The surface that the binder covers on its target, a DSBA oxidoreductase from Streptomyces, is built from helices and their adjoining loops, with hydrophobic side chains lying among charged ones. The binder is a 76-residue helical minibinder. All structures and binding effects described here, however plausible, are computed rather than measured.

Target sequence: MSDSSPVRPAPPVLDVWCELQCPDCRTALDDLRALRARYGDRLELRLRHFPLAKHKHAFAAAQAAEEAAAQGRGWPYVEAVLARCGELDRAGEALLVDVARELGLDAEEFDTALIDGRHILAVDADEAEGRAIGVTGTPTYVIDGQRLDGGKSQEGLRERIEEIADRLLEG

Starting design: SSIDRAAMDALRSDPWFRIIDEFFLAKIASLRAEVAASEGSDDEDEAEIALKNMEEYYKRWFRREAERFLRRVEEQ

Predicted complex (target, then binder):
């Protein structure tokens, strides 16, 4: 009788190069929510940081999202900040801290993380990887080695992602 | 004061501080090169904004990290 330990392949990964002050990433929010709801754990949505330096608070917001993820609230934090990205332009770090408090994060640790630079290199590594694969704007999706640019138009993009994901899950 | 000077010297010698400081200086140098490369193009304004934003972020980070470090030293 042979050993039949199950093999559980890792789920397909959807990488999303995203920037929390970007209006196009805010526009994508409904699609991101729909993808999470449709696939659950069968598709791993992975946030990749691509802070556009022209946006004053994007770099801080990326670091804040990393701290929220470290505290177990990554996607809820990203969704909450994107929903209010227009306020981020005016309020800056105050909004980032307010959202952290609303989600029940450890506010003192969160404040410290925005000061001491603990997430800077991780954010920069995501940006560098994005540039290496041709990311020039946000949101940019990668699934199954296929880059899908969601910058100026996101028409049909969620459906294309779903088509690829469904094919991967069939095999 | 000599305590403040000694604390600032210690901060500048801290390996983590130096890593992050060097990151900012390299990033700012890269953004300055992008401003120069975009001279006269439609991208020039965005490149200048990007540089200004990073310079302001660096100044604020430096001040807040120095203040945090000095509080730790004074508590000893």
């Amino acid at each position: 009788m042979s050993d039949s330990s199950p093999v559980r392949p890792a789920p397909p990964v959807l990488d999303v190069w995203c920037e929390l002050q970007c209006p196009d990433c805010r526009t994508a929010l409904d699609d991101l929510r729909a993808l999470r709801a449709r696939y659950g754990d069968r598709l791993e949505l992975r946030l990749r940081h691509f802070p556009l330096a022209k946006h004053k608070h994007a770099f801080a917001a990326a670091q804040a999202a990393e701290e929220a993820a470290a505290q177990g609230r990554g996607w809820p934090y990203v969704e909450a900040v994107l929903a209010r990205c227009g306020e981020l332009d005016r309020a800056g770090e105050a909004l980032l801290v307010d959202v952290a408090r609303e989600l029940g994060l450890d506010a003192e640790e969160f404040d410290t993380a925005l000061i001491d630079g603990r997430h800077i290199l991780a954010v920069d590594a995501d940006e560098a990887e994005g540039r290496a694969i041709g990311v020039t704007g946000t949101p940019t999706y990668v699934i199954d080695g296929q880059r899908l640019d969601g910058g100026k138009s996101q028409e049909g993009l969620r459906e294309r992602i779903e088509e690829i994901a469904d094919r991967l899950l069939e095999g | 004061s000599s305590i403040d000077r000694a604390a600032m010297d210690a901060l500048r010698s801290d390996p983590w501080f130096r890593i992050i400081d060097e990151f900012f200086l390299a990033k700012i140098a890269s953004l300055r090169a992008e401003v120069a490369a975009s001279e006269g193009s439609d991208d020039e304004d965005e490149a200048e904004i990007a540089l200004k934003n990073m310079e302001e972020y660096y100044k604020r980070w430096f001040r807040r990290e120095a203040e945090r470090f000095l509080r730790r030293v004074e508590e000893q």

At the outset, the binder's second helix lays Ile20, Phe23 and Phe24 over the target's Phe59 and Ile120 patch. Its third helix runs from the target's Ala53 and Lys54 loop to Glu93 and Ile115. Each variant is made from the best design so far, called the reference, and compared with it.

The binder with Ser30→Gly and Glu48→Lys is predicted to be comparable to the reference. Neither position, in the second and third helices respectively, keeps a lasting contact with the target before or after, which probably explains why even a charge reversal is tolerated. The starting design remains the reference.

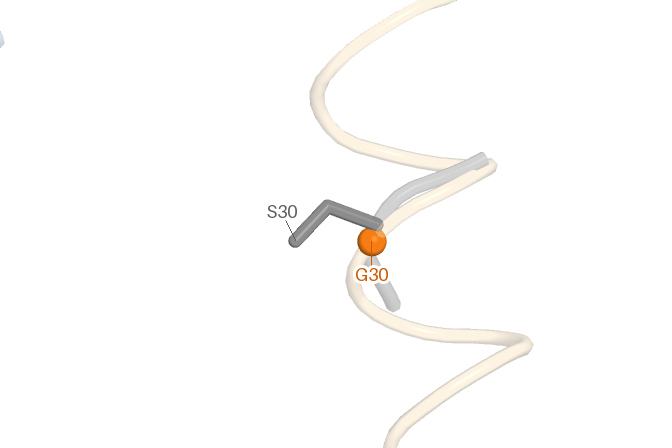
Ser30→Gly, with no target residue near enough to draw; close-ups show old side chains in gray, new ones in orange and target residues in blue. The close-ups each come from a single predicted structure, whose polar contacts are dashed; some don't hold up in repeat predictions, and the text doesn't count them.

For the Phe24→Tyr and Leu31→Phe variant, the predicted strength of binding grows. In the second helix, Tyr24 keeps the old ring's contacts with the target's Phe59 and Ile120, while Phe31 reaches the target's Ala53, which leucine did not. The binder's Tyr57 also gains backbone hydrogen bonds, though some contacts elsewhere disappear. Broader coverage may help, but neither replacement is tested alone. Both are carried forward.

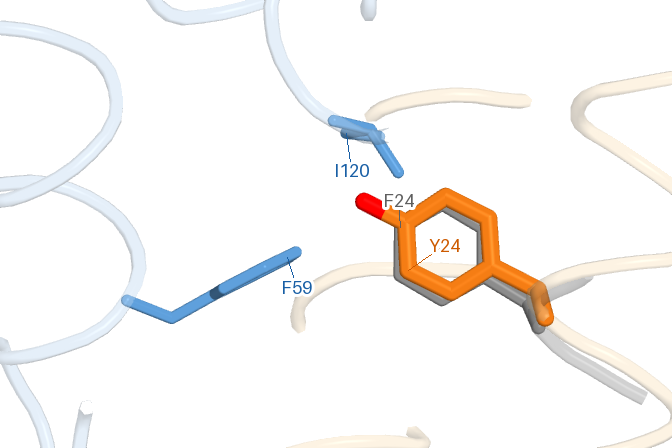
Phe24→Tyr beside the target's Phe59 and Ile120.

The effect of Asn53→Trp and Trp61→His is a large drop in predicted target engagement. In the reference, these third-helix residues hydrogen-bond to the backbone of the target's Ala53 and Asp116, respectively. The variant cannot be placed reliably, so crowding by the bulky Trp53 is only a possible explanation.

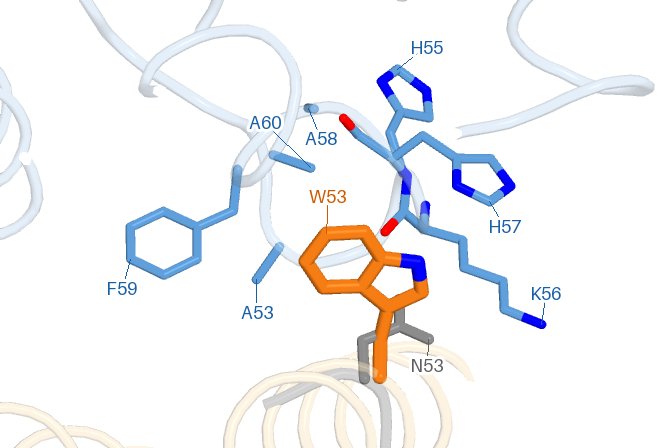
Asn53→Trp, with the variant laid onto the earlier pose, near the target's Ala53, Lys56 and Phe59.

Once Glu46→Val and Met54→Glu are made, the modelled interaction is badly undermined. Val46 still touches the target's Lys54 but cannot form glutamate's salt bridge. The binder's Glu54 gives up methionine's contact with the target's Phe59, a hydrophobic neighbour poorly suited to a carboxylate. The variant is set aside.

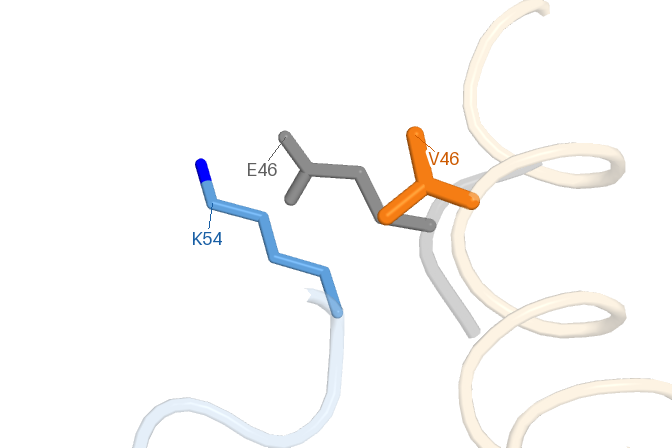
Glu46→Val beside the target's Lys54.

The binder with Phe23→Met and Glu46→Leu is a much weaker predicted hit than the reference. Met23 still meets the target's Ile120 and Asp124 but loses Phe59, suggesting that a flexible chain substitutes poorly for a broad ring. Leu46 only grazes the target's Lys54, and the salt bridge is again gone.

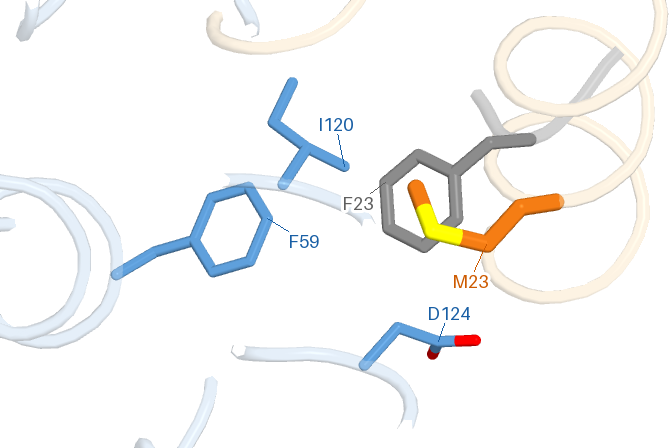
Phe23→Met among the target's Phe59, Ile120 and Asp124.

For the Lys27→Gln and Arg60→Lys variant, expected binding strength shrinks sharply. Neutral Gln27 loses the salt bridges to the target's Asp124 and Glu127. Lys60 keeps its positive charge yet no longer pairs with the target's Glu93, perhaps because it lacks arginine's reach and broad hydrogen-bonding tip. Both helices thus lose an electrostatic link.

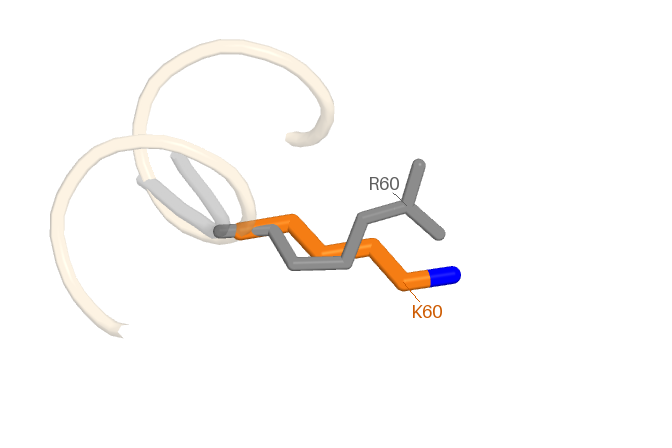
Arg60→Lys, with the old binder laid onto the new pose and no target residue near enough to draw.

With Ile20→Tyr and Asn53→His, computed engagement falls far below that of the reference. Ile20 had rested against the target's Ile120, and Asn53 had gripped the backbone of the target's Ala53 while touching Lys56. Larger rings may fit these spots poorly, but the modelled arrangement is too uncertain to show it.

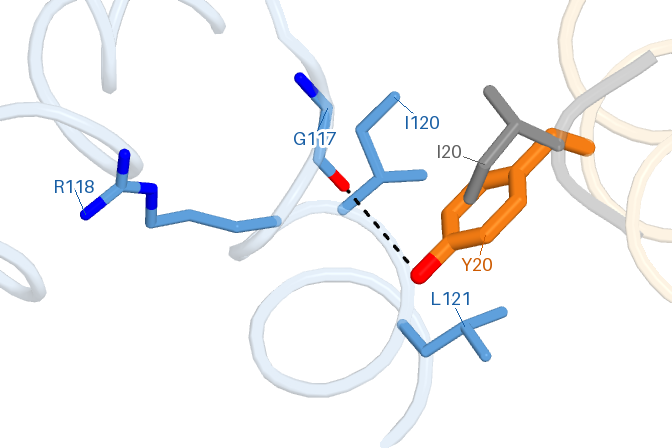
Ile20→Tyr near the target's Gly117, Arg118, Ile120 and Leu121.

Making Phe23→Met and Arg60→Phe greatly weakens the predicted interaction. Met23 once more fails to reach the target's Phe59. Phe60 settles against the target's Ile115 but has nothing polar to offer Glu93, and the binder's Met54 and Trp61 also lose packing. The new hydrophobic contact apparently cannot offset these losses.

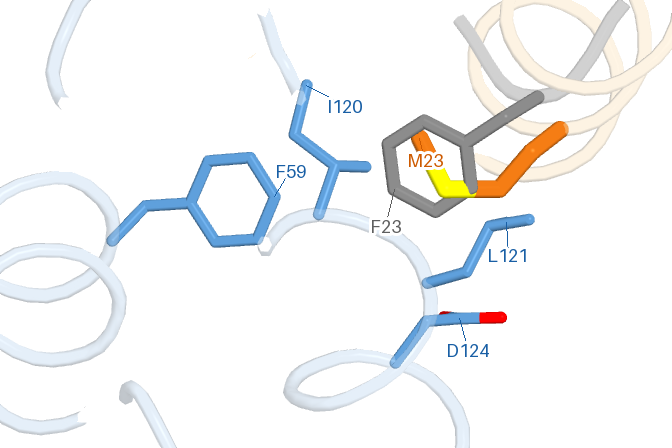
Phe23→Met with the target's Phe59, Ile120, Leu121 and Asp124.

The binder with Ala50→Glu and Arg60→Tyr is a weaker predicted hit. Glu50, in the third helix, touches the target's Lys54 as well as Ala53, though it forms no salt bridge. Tyr60 merely brushes the target's Ile115 and abandons Glu93. That lost pairing is a plausible cause, although Glu50 may contribute.

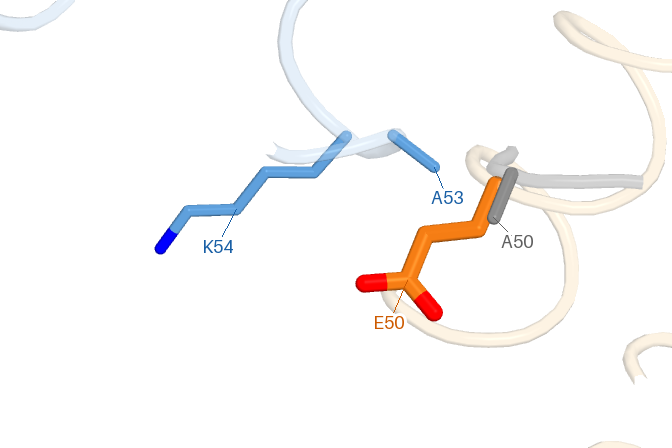
Ala50→Glu beside the target's Ala53 and Lys54.

For the Ala50→His and Met54→His variant, predicted binding strength drops steeply. The binder's small Ala50 had sat against the target's Ala53, and its Met54 against Phe59. Polar rings may suit these nonpolar contacts badly, but no dependable binding geometry emerges to support that reading.

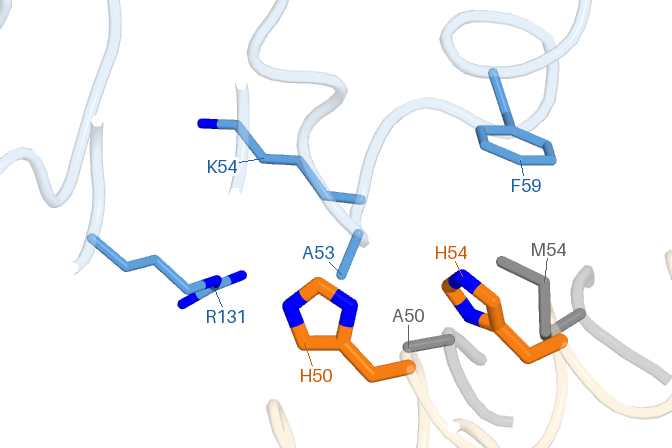
Ala50→His and Met54→His near the target's Ala53, Lys54, Phe59 and Arg131.

The effect of Ile20→Lys and Lys27→Glu is a severe reduction in modelled engagement. The variant's placement is uncertain, so we can reason only from the reference. Lys20 would bring a charge to the target's hydrophobic Ile120, and Glu27 would face the target's Asp124 and Glu127, turning attraction into repulsion.

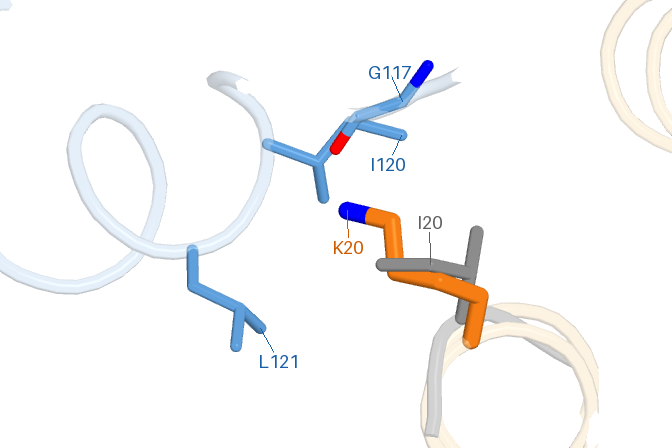
Ile20→Lys, with the variant laid onto the earlier pose, near the target's Gly117, Ile120 and Leu121.

Once Trp61→Phe and Glu65→Phe are made, the predicted interaction is strengthened. Phe61 gives up tryptophan's hydrogen bond and only skims the target's Ile115 and Asp116. One helical turn along, Phe65 lies against Asp116, which glutamate hardly reached. The binder's Trp16 now bonds to the Asp116 backbone and covers the target's Gly117 and Arg118. Removing an acid near Asp116 may help, as may this repacking. Both replacements enter the reference, although the binder's Met54 loses contact with Phe59 and its Lys27 with Glu127.

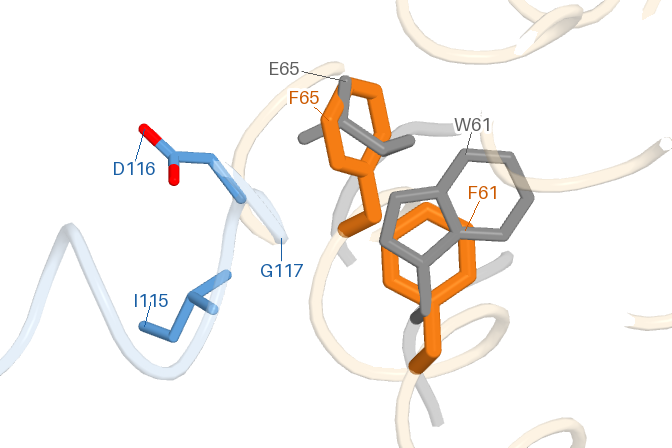
Trp61→Phe and Glu65→Phe beside the target's Ile115, Asp116 and Gly117.

The binder with Tyr57→Asn and Arg64→Ser is predicted to be a weaker hit than this new reference. Tyr57 had spanned the target's Lys56, Phe59 and Ala60, with backbone hydrogen bonds to Lys56 and Ala60; Asn57 retains only Phe59. Ser64 still touches the target's Ile115 but loses the salt bridge to Glu93. Both side chains seem too short for their former roles.

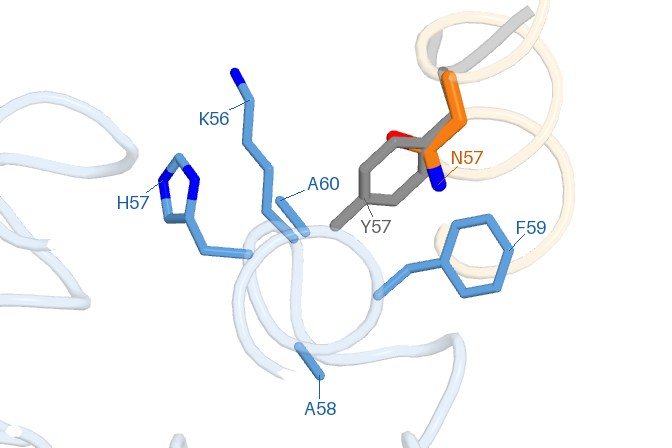
Tyr57→Asn beside the target's stretch from Lys56 to Ala60.

For the Phe65→Arg and Arg68→Lys variant, computed binding strength shrinks greatly. Arg65 might seem a natural partner for the target's Asp116, yet it makes only glancing contact and no salt bridge. Lys68 loses arginine's packing against the target's Ile115 and just brushes Thr112. This end of the third helix appears to depend more on close packing than on added charge.

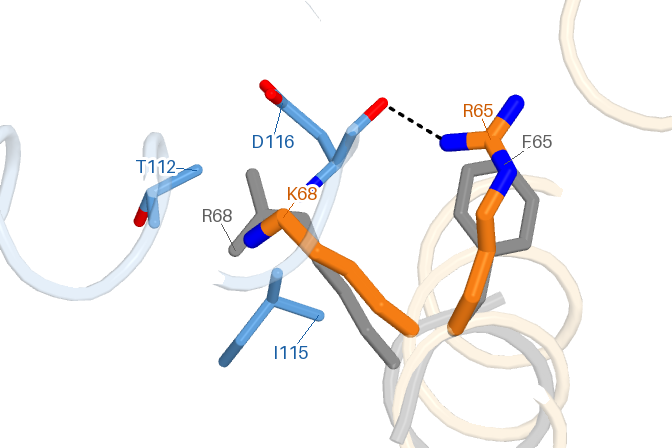
Phe65→Arg and Arg68→Lys near the target's Thr112, Ile115 and Asp116.

With Met54→Trp and Arg60→His, predicted engagement is comparable to that of the reference. Trp54 restores a contact with the target's Phe59, and His60 exchanges the salt bridge to the target's Glu93 for a hydrogen bond. Unlike lysine, phenylalanine and tyrosine here, histidine keeps a polar link, though a gain at one position could mask a loss at the other. Neither replacement is kept.

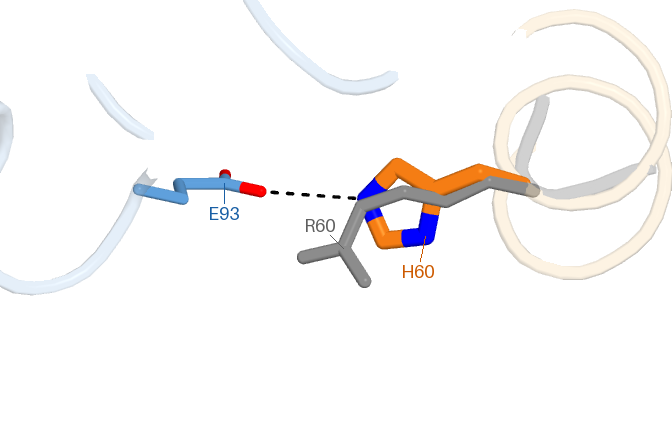
Arg60→His beside the target's Glu93.

Making Phe23→His and Asn53→Thr seriously undermines the modelled interaction. His23 hydrogen-bonds to the target's Asp124 but, like methionine, loses Phe59. Thr53 forfeits the backbone hydrogen bonds to the target's Ala53 and Lys54, and the binder's Glu46 and Ile49 stop packing against that lysine. The grip on this loop seems to loosen as a whole.

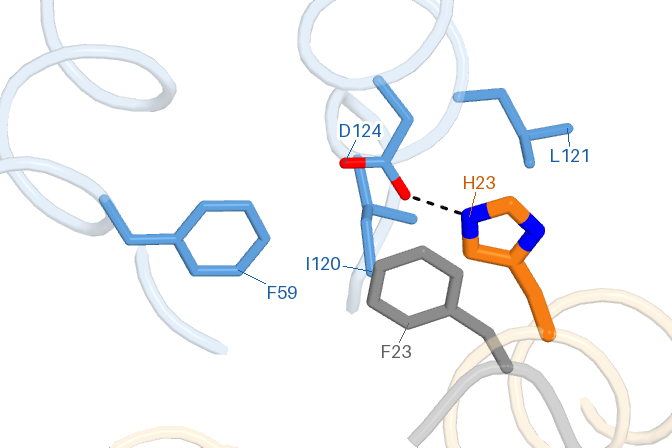
Phe23→His among the target's Phe59, Ile120, Leu121 and Asp124.

The binder with Phe31→Tyr and Tyr57→Phe is a weaker predicted hit. Tyr31 preserves the contact with the target's Ala53. Phe57 still lies against the target's Lys56 and Phe59, but loses the backbone hydrogen bonds and the contact with Ala60. The missing hydroxyl is the likelier cause, although this pair cannot isolate it.

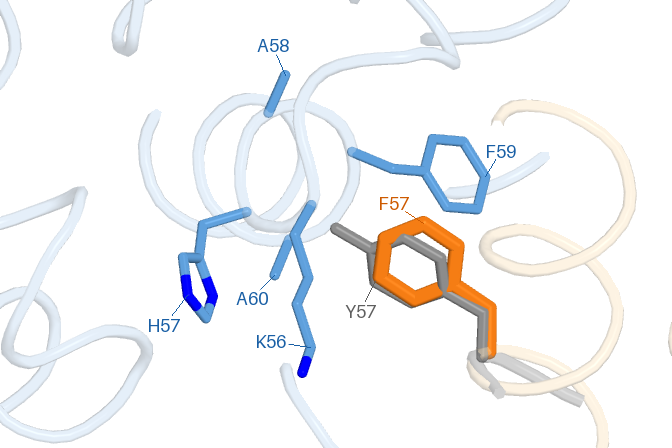
Tyr57→Phe beside the target's stretch from Lys56 to Ala60.

The best design overall carries Phe24→Tyr, Leu31→Phe, Trp61→Phe and Glu65→Phe. It is predicted to bind better than the start, and its interface is modelled with confidence.

Final design: SSIDRAAMDALRSDPWFRIIDEFYLAKIASFRAEVAASEGSDDEDEAEIALKNMEEYYKRFFRRFAERFLRRVEEQ

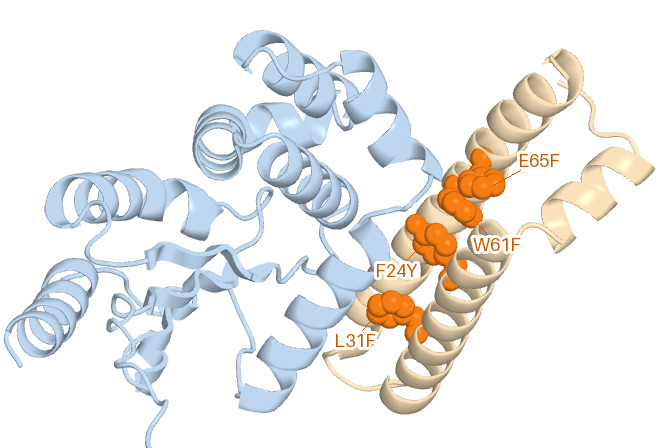
The whole final complex, with the target in pale blue, the binder in pale orange and side chains that differ from the start as orange spheres.

What does this target want from a binder? Since replacements come in pairs, the lessons for single positions are inferences. The predictions favor hydrophobic cover for the target's Phe59 and Ile120, supplied by the binder's Ile20 and aromatic Phe23 and Tyr24. They also favor aromatic rings at the margins: Phe31 against the target's Ala53, and Trp16, Phe61 and Phe65 around its Asp116.

The favored polar contacts are specific. The binder's Asn53 and Tyr57 hydrogen-bond to exposed target backbone, its Lys27 pairs with Asp124, and its Arg60 and Arg64 pair with Glu93, although histidine may serve at position 60. Against the target's Lys54 loop, the predictions favor keeping the binder's Glu46 and small Ala50, and against Ile115, its Arg68. They disfavor charges aimed at the hydrophobic patch, an acid facing Asp124, hydrophobic residues at position 46, and seemingly conservative swaps that sacrifice a hydroxyl, a ring or arginine's reach.